The starting design is a nanobody (VHH) modelled against a nuclear transport factor 2 family protein from Mycobacteriaceae, and it touches the target with all three CDR loops. The structures and binding effects described here are predicted by computation and have not been measured in a laboratory.

Target sequence, possibly one domain of the protein: MGPEPRAAQDVARDRCQADVRKQLASPDSAQLPGVRSVAGTLETDGQDMFPLMMDEPLKGVDRSRITVWNVSGTIDAKAEAGGTIHDPFTCRAYFVDGNLADTLVLFDHAH

Starting nanobody: QVQLQESGGGLVQPGGSLRLSCAASGTSFRFSFMGWYRQAPGKERELVASIKSTGSTFYAESVEGRFTISRDNVKNTLYLQMNSLKPEDTAMYYCRDFNRDSWGQGTQVTVSS

Here is the predicted structure of the unmutated complex.
Amino acid sequence: MGPEPRAAQDVARDRCQADVRKQLASPDSAQLPGVRSVAGTLETDGQDMFPLMMDEPLKGVDRSRITVWNVSGTIDAKAEAGGTIHDPFTCRAYFVDGNLADTLVLFDHAH
Amino acid sequence: QVQLQESGGGLVQPGGSLRLSCAASGTSFRFSFMGWYRQAPGKERELVASIKSTGSTFYAESVEGRFTISRDNVKNTLYLQMNSLKPEDTAMYYCRDFNRDSWGQGTQVTVSS
């Protein structure tokens, strides 16, 4: 019996955490408490997708094939200029036919 | 928070070149997804070029082969090298940070025929 496919929620969470860490000056120091994944819609969560639609893998993809998961949490990490970061983040993970296609990390968008 | 300031625009003859700069402050630049947009009078703002933190680039078809986007992560500056300029490139050019949804105030490029 082979491994089961991972749920999109879990794939989104794991990939978004990796991508958030890449955005930080000290990725290895980062702690990401309170991470959660929530299904989104292209109506509310698709506006930031526009730059991603200009290139692969989303270019020309019918919107009916795209789903989005919002991954959010808090970043505890060392700042580039010294000191510490304690900031919210949002990461939108876009899936095509159930497969992760791309992500967009957003800072200062968690209201 | 994040502040973006464009510079390098001006008046140039067709076939000329300009290099636009966008200085970023207030946050970590090296991992940002950045882009250049332009808006001509009476037209919608359009994406011209973008560059991911990985260095992957995208260009609008109208500028492919003539414009080059680049970044300097030490100086926290985004660039747009514009060669072989045409009158239709006349527009206000804007720098954008996609991760923070931040825009600069723009720099005017005018290509006079």

Residues are numbered sequentially along each chain, without an antibody numbering scheme. In CDR1, Phe31 rests against target Lys22 and forms a backbone hydrogen bond to Gln23, while Phe33 lies on target Pro51 and Leu52. In CDR2, Lys52 forms a salt bridge with target Asp102, and Phe58 covers target Met54 and Asp55. In CDR3, Phe98 meets target Pro51, Asn99 hydrogen bonds to the backbone of target Val105 and Phe107, and Arg100 leans on the same Phe107. Each candidate mutates the nanobody and is compared with the parent sequence, the best design up to that point.

Ser32Asn+Phe58Met versus the parent sequence gives the predicted binding advantage to the parent. Ser32, in CDR1, only grazes target Gln23, whereas Phe58 offers a flat ring to Met54 and Asp55. The candidate has no reliable pose, so its new contacts are unknown. A flexible methionine may replace the ring poorly, but the two effects cannot be separated.

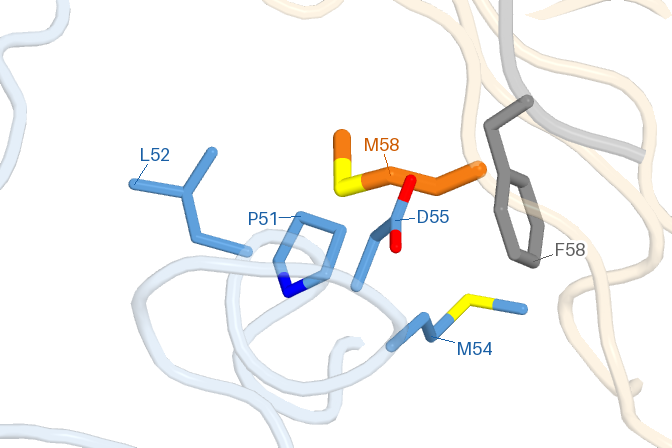
Phe58Met beside target Pro51, Leu52, Met54 and Asp55, with the old side chain in gray, the new one in orange and target residues in blue. These views use one predicted model apiece and draw its polar contacts as dashes; the discussion ignores those that don't recur across predictions.

For Ser28His+Phe31Thr, predicted binding is essentially unaffected. Ser28 makes only glancing contact with target Gln23, and His28 settles against Ala25. Thr31 gives up the contact with target Lys22 but keeps the backbone hydrogen bond to Gln23, adding packing and further hydrogen bonding to that residue. These CDR1 changes may offset each other, and the parent sequence is retained.

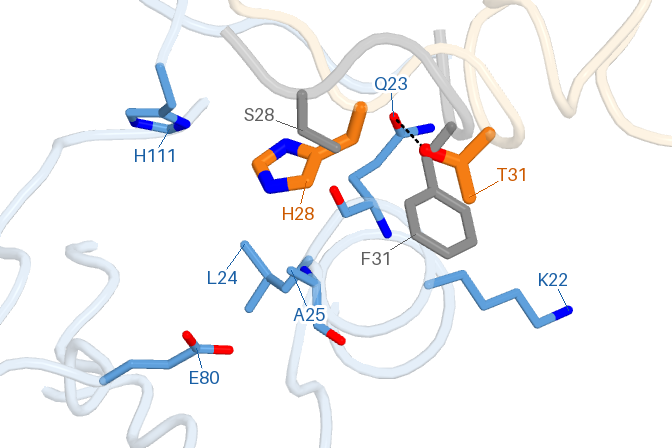
Ser28His+Phe31Thr near target Lys22, Gln23, Leu24 and Ala25.

The predicted outcome of Phe58Asn+Asn99Thr is a loss of binding. The pair removes the ring over target Met54 and Asp55 and puts a β-branched residue where CDR3 bonds to the backbone of target Val105 and Phe107. Either could be disruptive, and no dependable pose emerges to distinguish them.

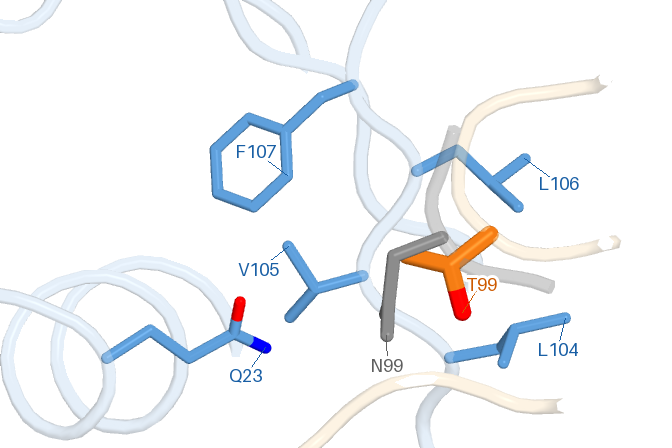
Asn99Thr beside target Gln23 and the stretch from Leu104 to Phe107.

Where Phe31Tyr+Arg100Ile is made, computed affinity slips. In the parent sequence, Phe31 contacts target Lys22 and Gln23, and Arg100 lies against Phe107. The candidate adds a hydroxyl to the first and makes the second short and branched. Its placement on the target is too uncertain to show which matters.

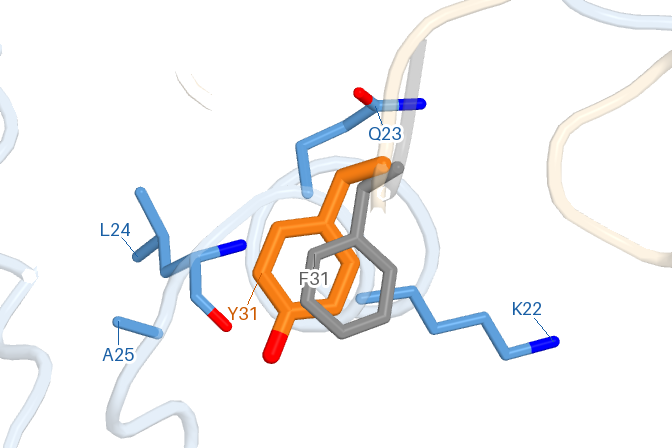
Phe31Tyr near target Lys22, Gln23, Leu24 and Ala25, with the candidate superimposed on the parent's pose.

Introducing Phe29Ile is predicted to raise binding. Neither side chain holds a steady contact with the target from this CDR1 position. Elsewhere, Asn99 gains packing against target Phe107, and Phe31 loses its backbone hydrogen bond to Gln23. The contacts offer no clear explanation, although an indirect effect on loop shape is possible. This candidate becomes the parent sequence.

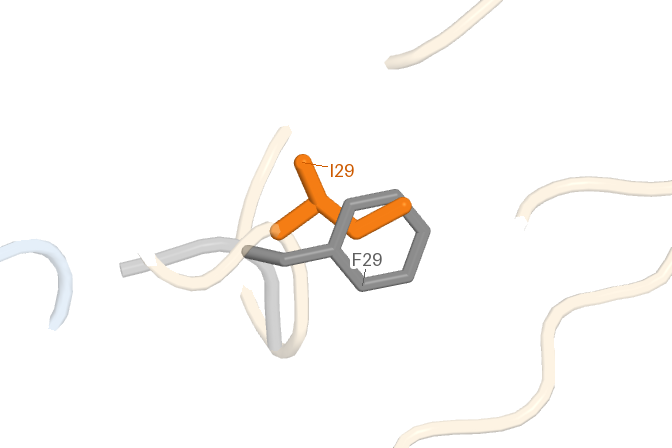
Phe29Ile, with the old binder superimposed on the new pose and no target residue near enough to draw.

Thr57Ile versus the parent sequence is a tie in predicted binding. Both threonine and isoleucine merely brush target Asp55, so this CDR2 position probably lies too far out for the loss of a hydroxyl to matter. The mutation is not kept.

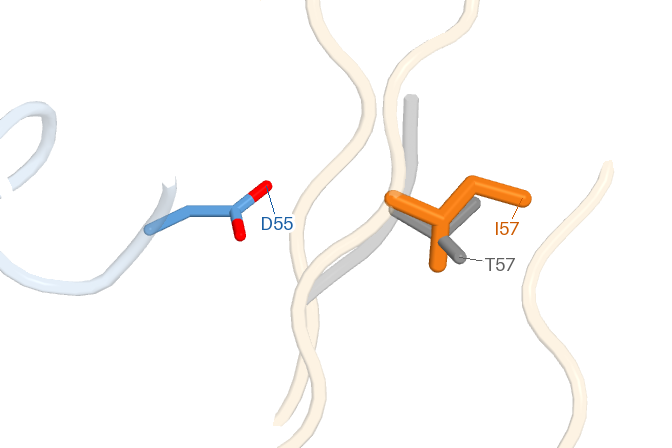
Thr57Ile beside target Asp55.

With Thr27Gly+Ser32Asn, predicted binding suffers badly. In the current parent, the backbone of Thr27 hydrogen bonds to target Glu80, and Ser32 sits at the edge of Gln23. No reliable pose is obtained. Glycine may loosen CDR1, or asparagine may fit poorly at position 32. Ser32Asn has now appeared in two unfavorable pairs, which is suggestive but does not isolate it.

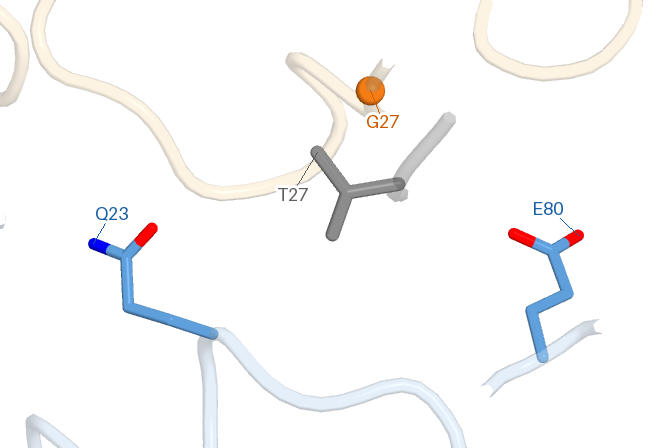
Thr27Gly near target Gln23 and Glu80.

The computed outcome of Phe98Arg+Arg100Lys is a large loss of binding. Phe98 normally rests on target Pro51, while Arg100 in this parent lies against Phe107 and hydrogen bonds to Gln23, including its backbone. The candidate cannot be placed with confidence. Plausible costs are a charge brought against the nonpolar proline and the loss of arginine's flat guanidinium group.

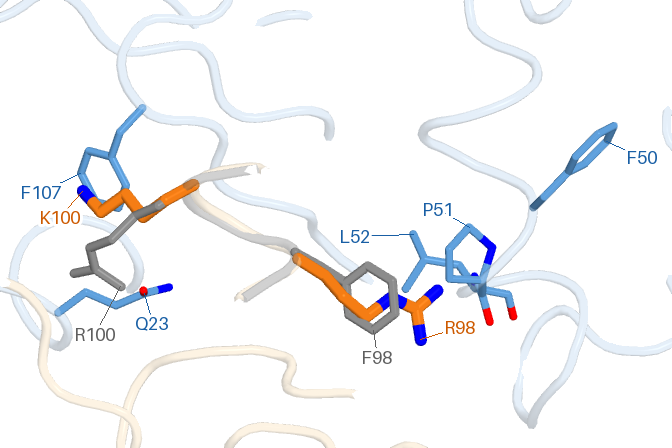
Phe98Arg+Arg100Lys near target Gln23, Pro51, Leu52 and Phe107, with the candidate superimposed on the parent's pose.

Where Ser28Asp is made, modelled affinity falls. The backbone of Ser28 hydrogen bonds to target Glu80, whereas Asp28 keeps no steady target contact. Repulsion between the two carboxylates is a reasonable inference, consistent with the earlier tolerance of histidine here in a paired mutation.

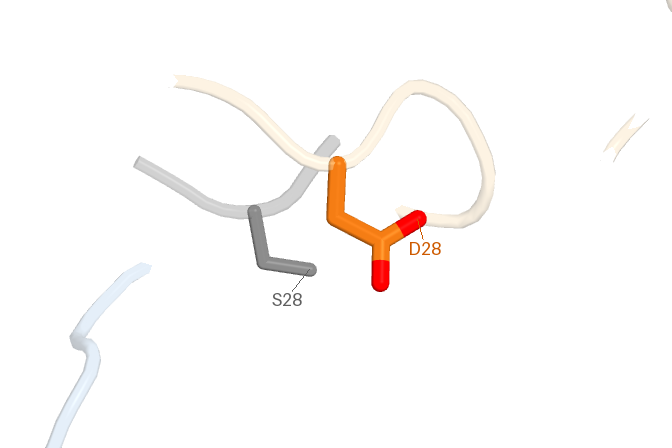
Ile29's neighbor position with Ser28Asp, where no target residue is near enough to draw.

Introducing Ile29Tyr+Phe33Tyr is expected to strengthen binding. Ile29 has no steady partner, but Tyr29 packs against target Gln23, Leu24 and Phe107 and hydrogen bonds to Asp87. Tyr33 keeps target Leu52 and exchanges Pro51 for Leu104. Nanobody Ser28 and Leu47 gain packing on target Ile85 and Met54, respectively, and Arg30 pairs its backbone with that of Gln23. Ser56 loses a hydrogen bond to target Asp55, while Asn99 loses packing and Arg100 a hydrogen bond at Gln23.

Tyrosine seems suited to position 29 because its ring covers nonpolar surface while its hydroxyl can reach an acid, something the original phenylalanine cannot offer. Neither mutation is tested alone, however, and both are carried into the parent sequence.

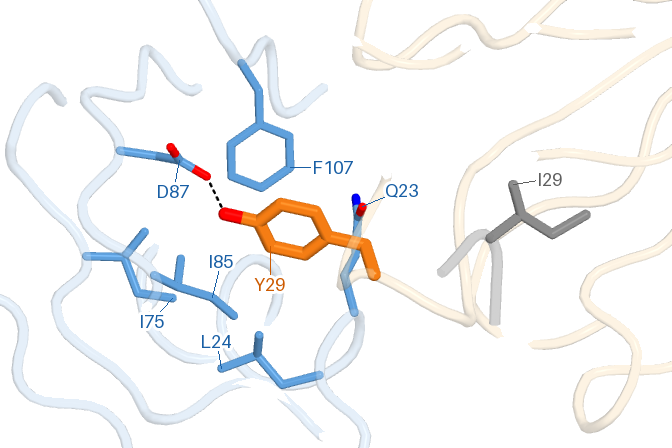
Ile29Tyr among target Gln23, Leu24, Ile75, Ile85, Asp87 and Phe107, with the old binder superimposed on the new pose.

Asn99Gln versus the parent sequence favors the parent in predicted binding. Gln99 preserves the hydrogen bonds to target Gln23 and the backbone of Val105 and Phe107, as well as the packing on Phe107. It also packs against Val105, and Tyr33 regains target Pro51. These contacts do not account for the loss, though the longer side chain may make the same bonds with more strain.

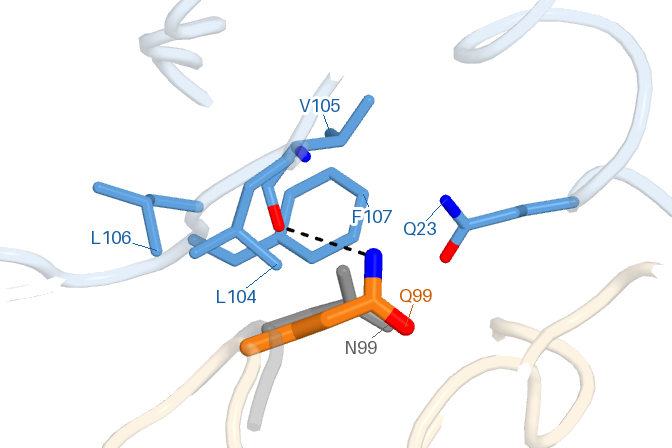
Asn99Gln beside target Gln23, Val105, Leu106 and Phe107.

With Tyr29Lys+Arg30Ile, predicted binding drops sharply. Lys29 still touches target Leu24 and Phe107 and forms a salt bridge with Asp87, but no longer packs on Gln23. Ile30 keeps the backbone pairing with Gln23 while losing arginine's contact with target Ala25 and salt bridge to Glu80. Ser32 gains a hydrogen bond to Gln23 as Asn99 loses one, Leu47 picks up target Pro51, and Ser28 leaves Ile85. The new ion pair apparently cannot make up for removing the ring and the arginine together.

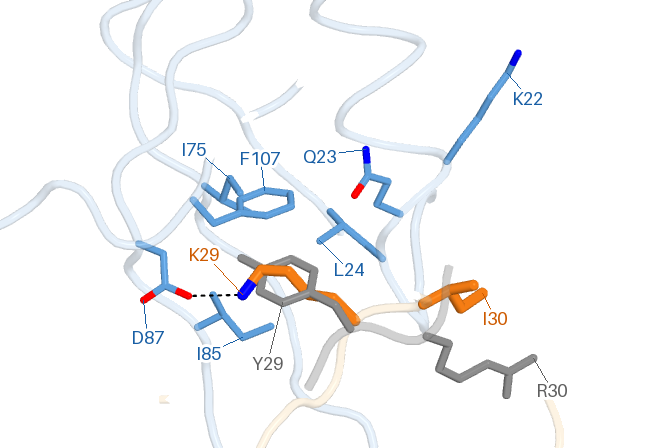
Tyr29Lys+Arg30Ile near target Gln23, Leu24, Asp87 and Phe107.

The predicted outcome of Tyr29Gln+Arg30Asp is a large loss of binding. No trustworthy pose is found. The pair removes the ring that lies on target Leu24 and Phe107, and it puts an acid where Arg30 pairs with target Glu80. Lost packing and charge repulsion may both contribute.

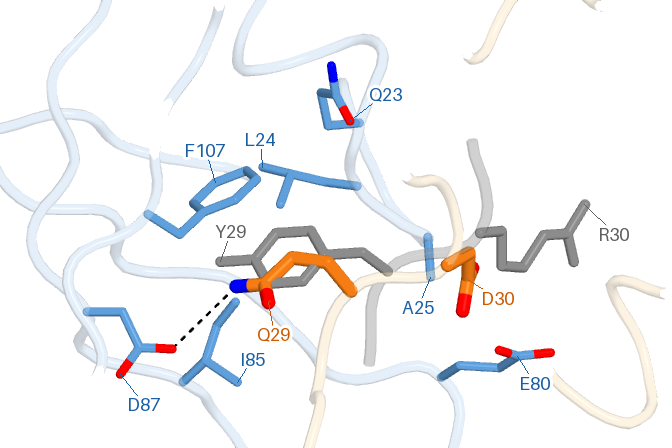
Tyr29Gln+Arg30Asp near target Gln23, Leu24, Glu80, Asp87 and Phe107.

Where Lys52Arg is made, computed affinity falls steeply. Arg52 retains the salt bridge to target Asp102. Nanobody Arg30 and Ser32 gain packing on target Gln23, and Asn99 loses its hydrogen bond to that residue. Such modest changes do not explain the size of the effect, although the bulkier guanidinium may fit this site less well than lysine's amine.

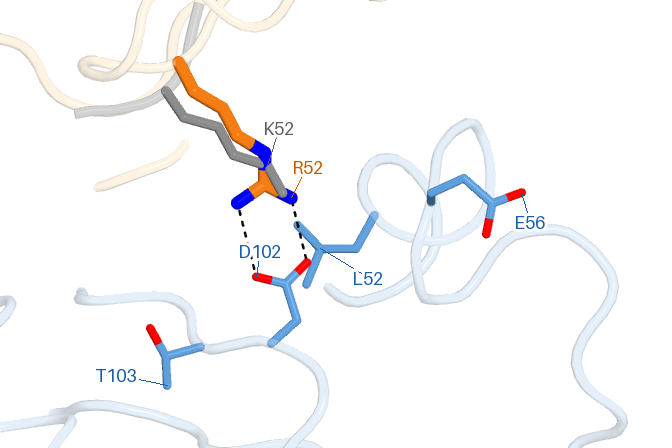
Lys52Arg near target Leu52, Glu56, Asp102 and Thr103.

Introducing Arg100Phe is predicted to increase binding. Arg100 now contacts only target Phe107, whereas Phe100 spreads across Phe107, Asp108 and His109 and forms a backbone hydrogen bond to His109. Arg30 adds backbone hydrogen bonding to target Gln23, both Arg30 and Ser32 pack against it, and Ser28 loses Ile85. A rigid aromatic ring probably complements this target loop, with its own two rings, better than a flexible charged chain does. The earlier isoleucine and lysine, though paired with other mutations, fit this reading. Phe100 joins the parent sequence.

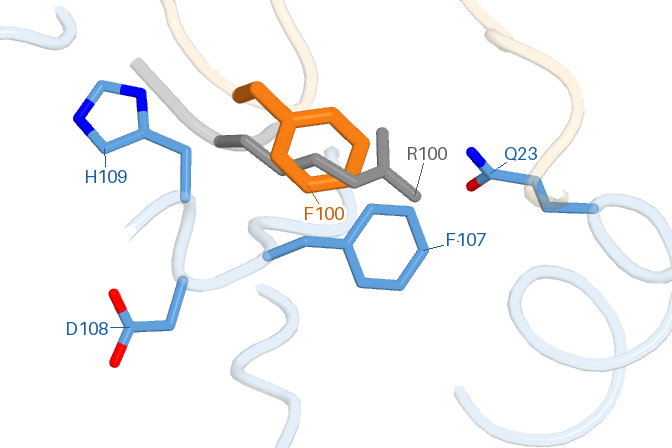
Arg100Phe beside target Gln23, Phe107, Asp108 and His109.

Phe58Asn versus the parent sequence leaves the predicted advantage with the parent. Both side chains contact target Asp55, but the smaller amide presumably covers less surface. In CDR1, Arg30 and Ser32 lose their recently gained contacts with target Gln23, while Tyr29 packs on it and Ser28 returns to Ile85. Tested alone, this mutation supports a preference for the ring at position 58.

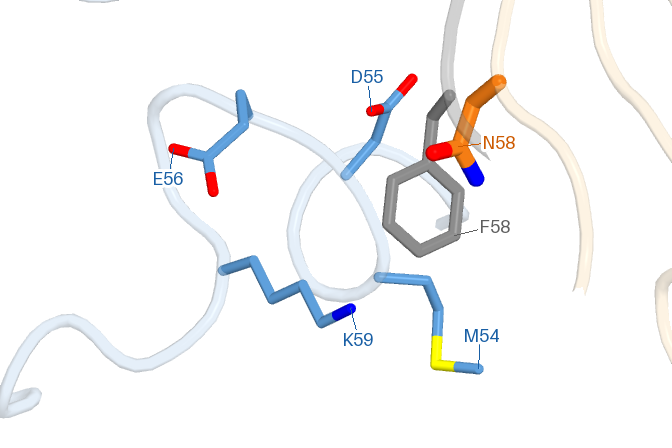
Phe58Asn near target Met54, Asp55, Glu56 and Lys59.

With Phe58Asn+Asn99Gln, predicted binding suffers severely. The pose shifts, and Asn58 touches target Asp55 and Glu56, hydrogen bonding to the backbone of the latter. Gln99 packs on target Leu106 and bonds to the Phe107 backbone, but the links to Gln23 and Val105 disappear. Arg30 gains target Phe107, while Tyr29 loses Leu24, Ile75 and its hydrogen bond to Asp87. Each mutation is unfavorable singly, and together they appear to dislodge CDR1 as well.

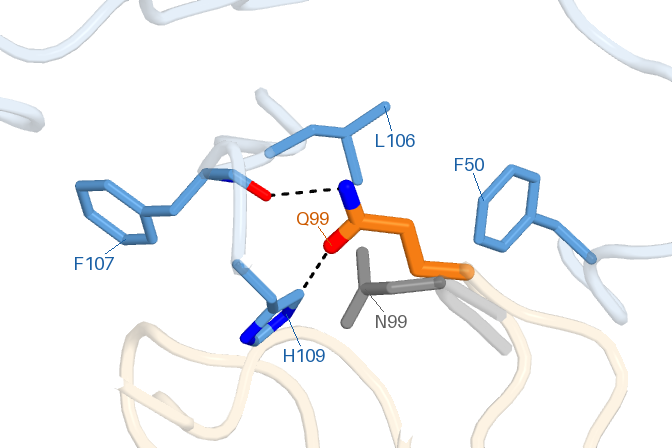
Asn99Gln near target Phe50, Leu106, Phe107 and His109, with the old binder superimposed on the new pose.

The best design overall carries Phe29Tyr+Phe33Tyr+Arg100Phe relative to the start. Its predicted binding is far better than that of the starting design, and its modelled interface is moderately confident.

Final nanobody: QVQLQESGGGLVQPGGSLRLSCAASGTSYRFSYMGWYRQAPGKERELVASIKSTGSTFYAESVEGRFTISRDNVKNTLYLQMNSLKPEDTAMYYCRDFNFDSWGQGTQVTVSS

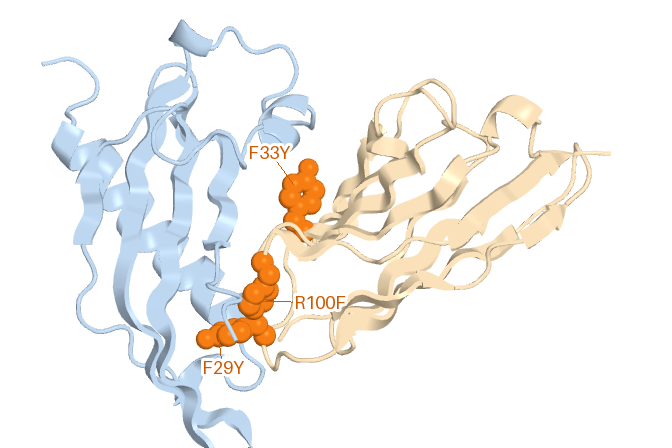
The final complex, with the target in pale blue, the nanobody in pale orange and the side chains that differ from the start as orange spheres.

The predictions favor a binder that surrounds target Phe107 and engages nearby Gln23. In CDR1, this means a hydroxyl-bearing ring at position 29, lying on target Leu24, Ile75 and Phe107 and bonding to Asp87, followed by Arg30 with its backbone paired to Gln23. In CDR3, it means the short amide of Asn99, bonding to target Gln23 and the Val105 and Phe107 backbone, and an aromatic ring at position 100 across Phe107 to His109.

On the other side of the interface, the favored design places Tyr33 on target Leu52 and Leu104 with a hydrogen bond to Asp55, Phe58 against Asp55, and Phe98 on Pro51, although the support for positions 33 and 98 comes only from paired mutations. Lysine is preferred at position 52 for the salt bridge to target Asp102.

The predictions disfavor acidic CDR1 residues near target Glu80, exchanging the interface rings for small polar or flexible charged side chains, and enlarging Lys52 or Asn99, even when the replacement keeps the same chemistry and nearly the same contacts.